User: The target is a protein phosphatase 2C domain-containing protein from Chloroflexota.

Target sequence: MLSIRVQWLPKAGNRDDEYEDATWPERSLTATQSVVRCAVADGATESAFAAAWAQQLVRAYGRGAFDNDEWPRELARQQVAWQTAVGAKALPWYAEEKVRSGAFAALLGVTFGAATNDDSHNARPWQALAVGDCALFHVRSDDLLTGFPAIDSAFFTGRPLLIGSTPAGNAGLAAQMRRTSGSFRPGDRLYLVSDALGQWWMHEIERGAMPWNQIDGALARRRRGFGSWINALRRAGQMRNDDVTLLRVTWLER

Starting minibinder: MTPEEVDAELAELQRQYSGLMSPEALREVLAAQGLTPEEQAQVVERVRRYSAERGTSDAQLWIRR

A model of the two together, with the target as the first chain:
Amino acid sequence: MLSIRVQWLPKAGNRDDEYEDATWPERSLTATQSVVRCAVADGATESAFAAAWAQQLVRAYGRGAFDNDEWPRELARQQVAWQTAVGAKALPWYAEEKVRSGAFAALLGVTFGAATNDDSHNARPWQALAVGDCALFHVRSDDLLTGFPAIDSAFFTGRPLLIGSTPAGNAGLAAQMRRTSGSFRPGDRLYLVSDALGQWWMHEIERGAMPWNQIDGALARRRRGFGSWINALRRAGQMRNDDVTLLRVTWLER
Amino acid sequence: MTPEEVDAELAELQRQYSGLMSPEALREVLAAQGLTPEEQAQVVERVRRYSAERGTSDAQLWIRR
């Protein structure tokens, strides 16, 4: 079984209803299925209805919309759904041009396949895809096995291509979609994060630290341990003030 | 492996993977493809050269930016 932990904190100064990232699953749970999908999306704060778009993307990933070559058709269906939902709202004049420009979001998803009996280890193959600057980290024991798509902390200072809620916003999307894969074993941890947390993670790696120890410590505390930890990093100037999202996968033995 | 075969393997890795891999993670991928330990070492060194030409650290190898 896979244990999925979800924690998030809005940008300091924002309310919870101003949080514009999204996850699939939306809340912590235990997954028992032979195929398990997880995703994080980071809605761009300068775009209209970015939270709704981020939520649509992670839900589409959770349904398997990106599993095969039909993903452009499924994306088009999500774009229509977004435009229909937004078009049903009474909008002030100053919102109309922003709505016409559409929403944008980063997306990172991972899919775990069925467990295999490989050598002396049970393993689950996994595959990931990303557009934008969310990040995946796969840790075994005290080693970072895989970082994706980021290669350093500077990755998070750029302006990446994002997934747009209109067709015009997605020129070149297929070429910018990144992929990787790996093998998940009992005792491993796999983290999906939004860009503020990913930048902090890579900075910690670069200084020779083990960022998973701090994350795991914060998750082991009572309610608000994650929020308190993030706020301490923000006060220390070690994490930029943006929405923060974490999804961690661990393997529960039966 | 010939140098040409090693370069072809790098190109195939770059189609399938991006981001960072430890040398351990890369060897696991190559072993799953049926490469011998000697062939794995050749490919890992080729990836290390690619990474070093672009200024990455020795602890983690990047496959494609």

Reply: All structures and outcomes here are a model's predictions, plausible but not verified by measurement.

User: The binder's Gln16, in its first helix, grazes target Arg179 and Thr180. Would you expect p.Gln16Glu to loosen this binder's hold?

Reply: Yes, the predicted hold loosens, so the starting design remains the incumbent. The model cannot place this variant reliably, leaving the cause unclear.

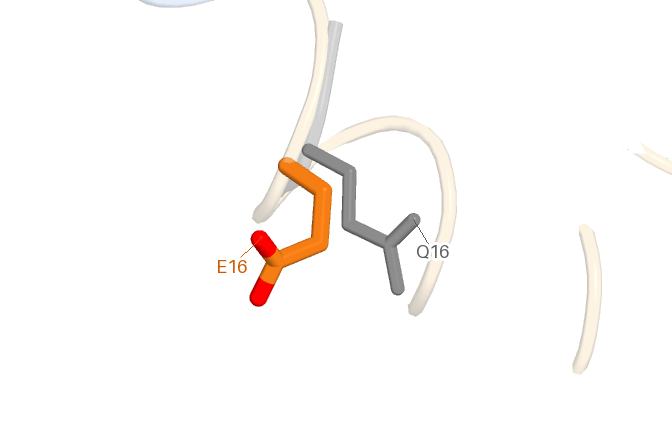
Close-up of p.Gln16Glu, with the old side chain gray and the new one orange; target residues, otherwise blue, are too distant to be drawn. Dashes in these pictures mark polar contacts in a single prediction; the description keeps to bonds found in a majority of the models.

User: Binder loop residue Leu20 forms a backbone hydrogen bond with target Gly147 and rests against target Ile151. Does p.Leu20Ile leave binding unchanged?

Reply: No, predicted binding rises sharply, making this the incumbent. Ile20 keeps both contacts and also nestles against Gly147. Branching nearer the backbone probably fills the space beside the glycine better.

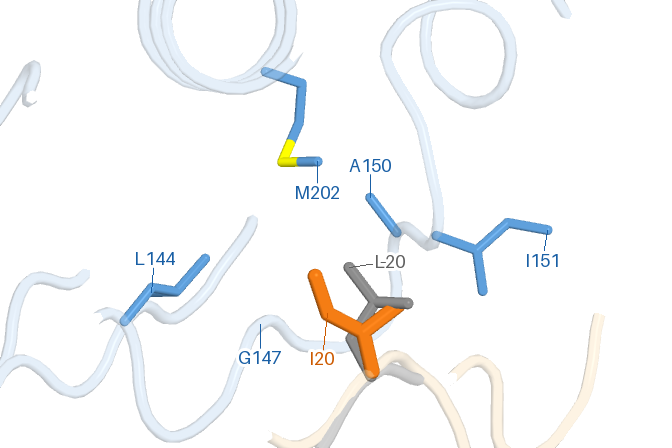
The p.Leu20Ile site, with target residues including Gly147 and Ile151.

User: In the same loop, Tyr17 lies against target Thr180 and Ser181. Assuming the p.Tyr17His variant were built, would it beat the incumbent?

Reply: Most likely, yes, and it is carried forward. His17 retains that packing and adds a hydrogen bond to Thr180. A compact polar ring seems to suit these hydroxyl-bearing strand residues.

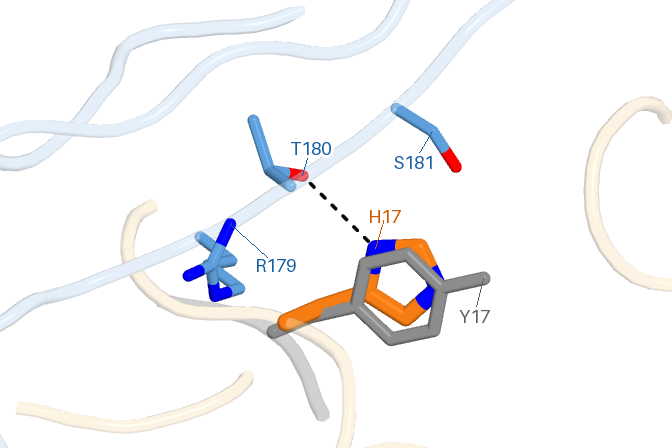
Substitution p.Tyr17His beside target Arg179, Thr180 and Ser181.

User: That histidine now touches both target residues. True or false: relative to the incumbent, p.His17Leu would favor binding.

Reply: False; it is predicted to disfavor binding strongly, so His17 stays. No dependable bound arrangement emerges, though losing a ring capable of hydrogen bonding is a plausible cause.

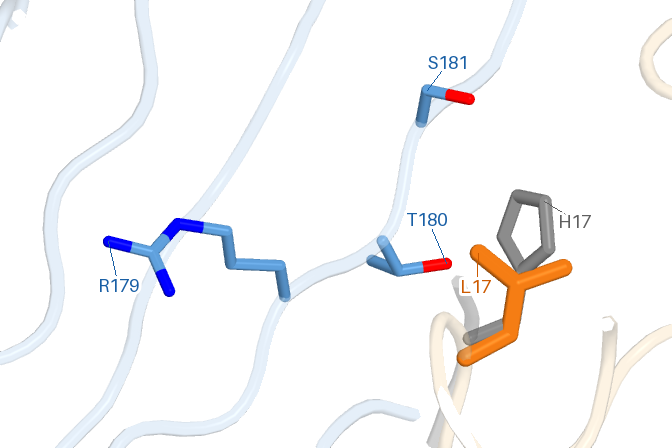
Target Arg179, Thr180 and Ser181 around p.His17Leu.

User: Glu28, in the binder's second helix, forms salt bridges with target Arg140 and Arg185. Does p.Glu28His weaken or strengthen the association?

Reply: It weakens the modelled association, and Glu28 is kept. His28 manages only a hydrogen bond to Arg185. A mostly neutral ring presumably cannot replace a negative charge between arginines.

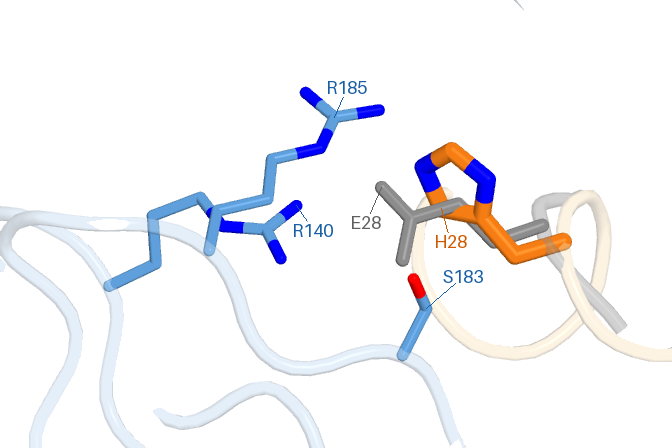
Substitution p.Glu28His with target Arg140, Ser183 and Arg185.

User: On that helix, Glu24 pairs with target Arg140 and leans on target Leu145, but sits near the target's negative Asp143. Gain, loss or no change from p.Glu24Gln?

Reply: Essentially no predicted change, so the incumbent stands. Gln24 keeps the Leu145 contact, while losing the salt bridge may cancel the benefit of removing the repulsion.

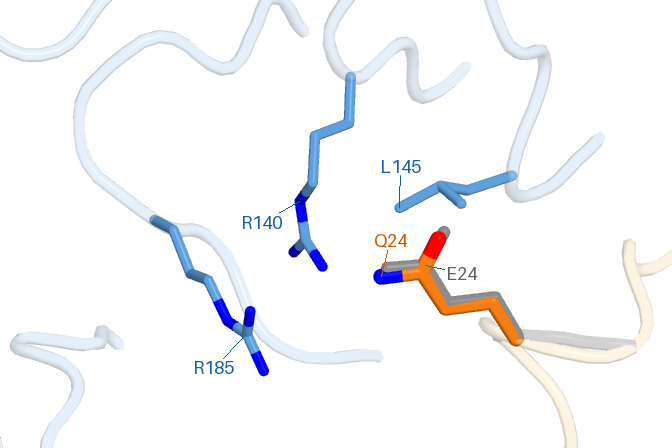
The p.Glu24Gln site with target Arg140, Leu145 and Arg185.

User: This step returns to binder Gln16, which skims target Arg179 and Thr180. Would you expect p.Gln16Thr to loosen the hold?

Reply: No, the computed hold tightens, and Thr16 joins the incumbent. Its own contacts remain faint, but binder His17 switches its hydrogen bond from target Thr180 to Ser181. The benefit may be indirect, through repositioning of the adjoining loop.

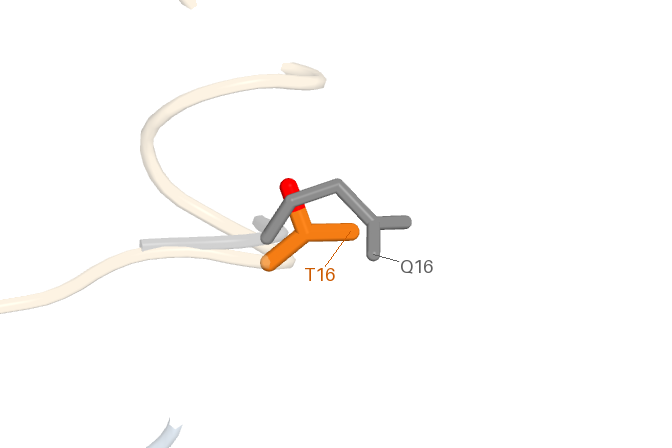
Close-up of p.Gln16Thr, with no target residue near enough to draw.

User: Binder loop residue Thr56 has no consistent target contact. Does p.Thr56His leave binding unchanged?

Reply: Yes, predicted binding is about the same, and Thr56 stays. His56 only brushes target Ile151, probably too lightly to matter.

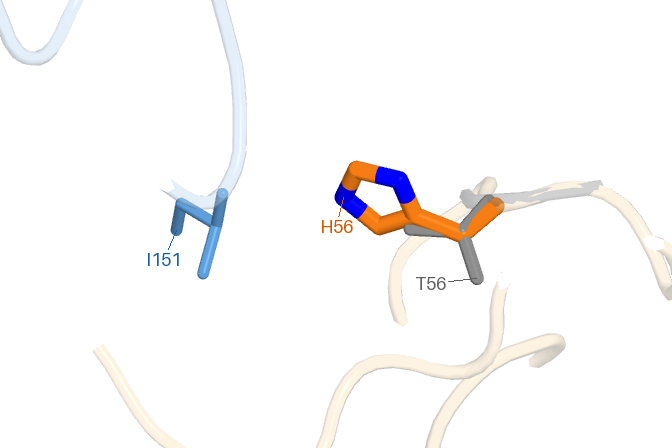
Substitution p.Thr56His near target Ile151.

User: Trp62, in the loop near the binder's end, presses against target Ile151. If built, would p.Trp62Leu outdo the incumbent?

Reply: Most likely, yes, and it becomes the incumbent. Leu62 still meets Ile151, and binder Gln60 gains packing against target Leu144. The smaller hydrophobic side chain may let this loop settle more snugly.

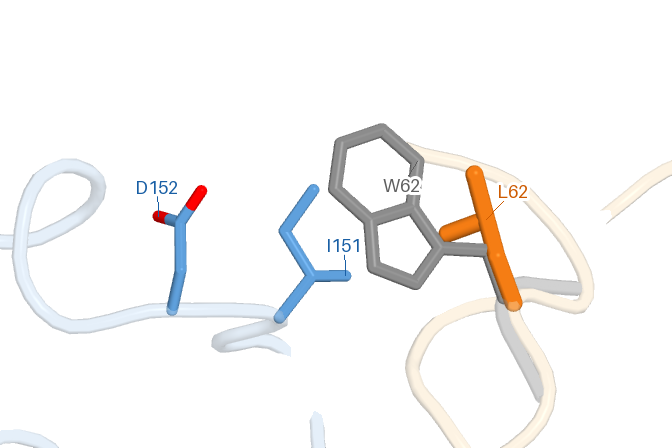
The p.Trp62Leu site beside target Ile151 and Asp152.

User: The binder's terminal Arg65 also lies against target Ile151. True or false: p.Arg65Ser would favor binding over the incumbent.

Reply: False; modelled binding is essentially unaffected, so Arg65 remains. Ser65 trades that packing for a backbone hydrogen bond to target Arg178, apparently an even exchange.

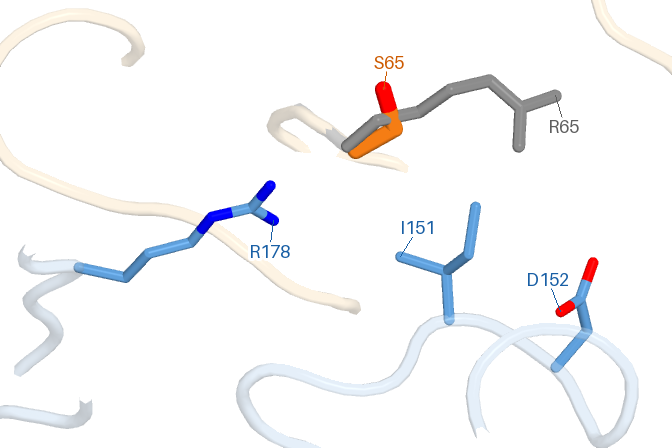
Substitution p.Arg65Ser with target Ile151, Asp152 and Arg178.

User: Val29, in the binder's second helix, just reaches target Ser181 and Gly182. Does p.Val29Ile weaken or strengthen the association?

Reply: It weakens it in the predictions, and Val29 stays. Ile29 sits more firmly against Ser181, but packing is lost between binder Gln60 and target Leu144, and between binder Arg65 and target Ile151. The added bulk may shift the binder.

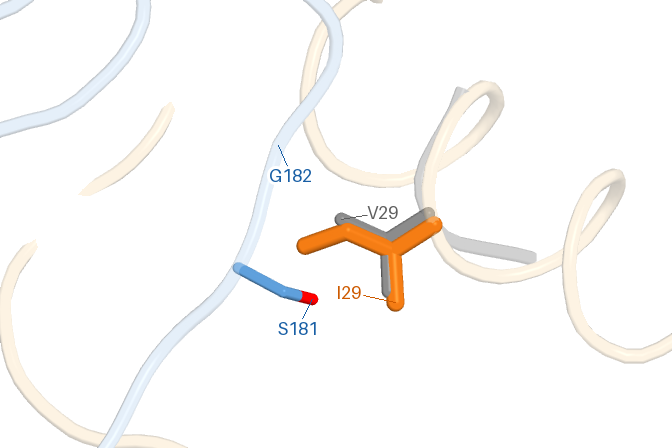
Target Ser181 and Gly182 beside p.Val29Ile.

User: Binder loop residue Arg64 makes glancing contact with target Ile151. Gain, loss or no change from p.Arg64Lys?

Reply: No appreciable change is predicted, and the incumbent holds. Lys64 keeps the positive charge and the marginal contact, which probably explains the tie.

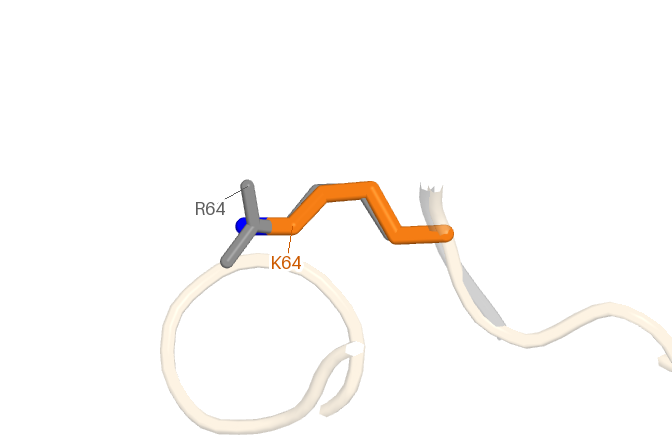
Close-up of p.Arg64Lys, with no target residue within drawing range.

User: Binder Ile20 fits against target Gly147 and Ile151, with a backbone hydrogen bond to the glycine. Would you expect p.Ile20Pro to loosen the hold?

Reply: Yes, the predicted hold loosens greatly, so Ile20 is retained. Pro20 keeps only the Ile151 contact, and binder Arg65 loses its packing there. Proline has no backbone amide hydrogen to donate, which likely breaks the pairing with Gly147.

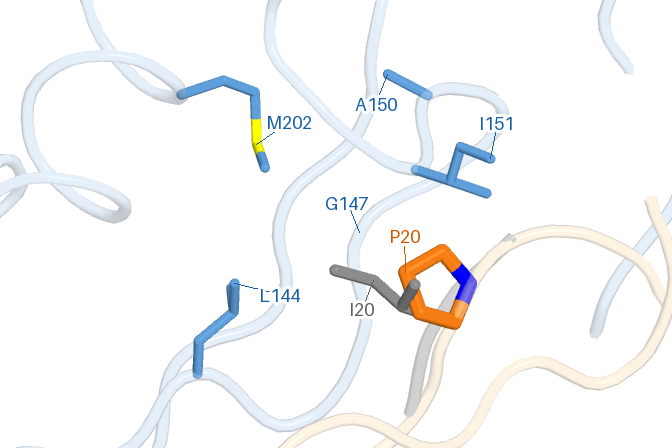
The p.Ile20Pro site, with target residues including Gly147 and Ile151.

User: Binder His17 now lies against target Thr180 and Ser181, hydrogen bonding to the serine. In this background, does p.His17Leu leave binding unchanged?

Reply: No, computed binding again falls steeply, and His17 stays. Leu17 contacts Thr180 but loses both the packing and the hydrogen bond with Ser181, suggesting that this patch prefers a polar ring.

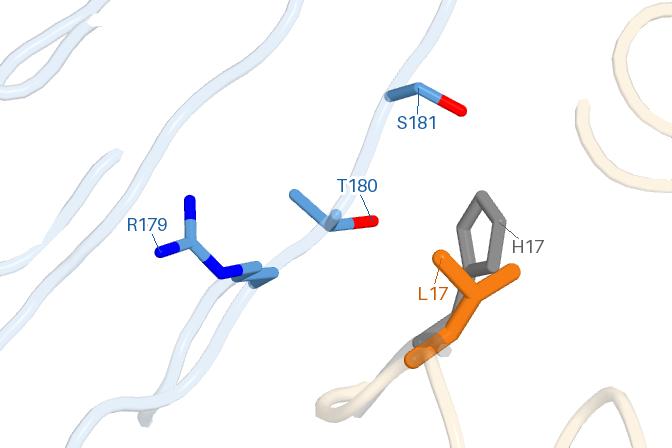
Substitution p.His17Leu facing target Arg179, Thr180 and Ser181.

User: Binder loop residue Met21 lightly contacts target Leu145, Thr146, Thr180 and Ser181. Does p.Met21Ile weaken or strengthen the association?

Reply: It is predicted to weaken it, so Met21 remains. Ile21 grazes only Leu145 and Thr146, while binder Gln60 and Arg65 lose their packing. Methionine's longer, flexible chain may span the target's strands better.

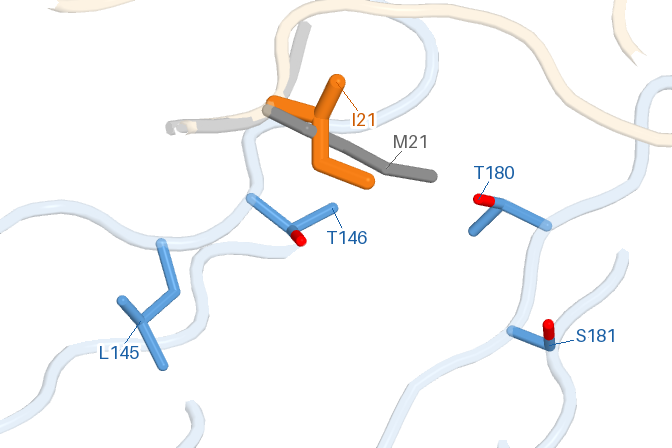
The p.Met21Ile site among target Leu145, Thr146, Thr180 and Ser181.

User: Which design ranks best overall?

Reply: The one carrying p.Gln16Thr, p.Tyr17His, p.Leu20Ile and p.Trp62Leu. It is predicted to bind far better than the start, with a confidently modelled interface.

Its sequence: MTPEEVDAELAELQRTHSGIMSPEALREVLAAQGLTPEEQAQVVERVRRYSAERGTSDAQLLIRR

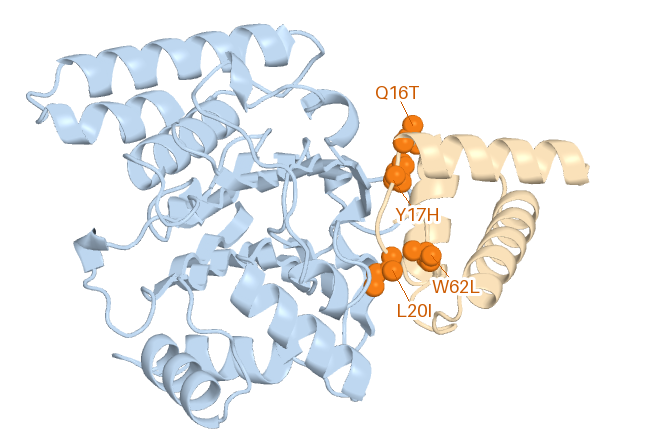
The whole final complex, with the target pale blue, the binder pale orange and side chains that differ from the start as orange spheres.

User: What does this target want from a binder?

Reply: The predictions favor a binder loop whose Ser18, Ile20 and Ser22 form backbone hydrogen bonds with target Arg179, Gly147 and Leu145, respectively. Among binder side chains, they favor threonine at 16, histidine's polar ring at 17, isoleucine at 20 and leucine at 62 against target Ile151, and a negative charge at 28 for target Arg140 and Arg185. Binder Glu24 and Ala25 help cover target Leu145.

Binder positions 24, 56, 64 and 65 tolerate the substitutions tried, without benefit. The predictions argue against glutamate at 16, histidine at 28, isoleucine at 21 or 29 and, above all, leucine at 17 or proline at 20.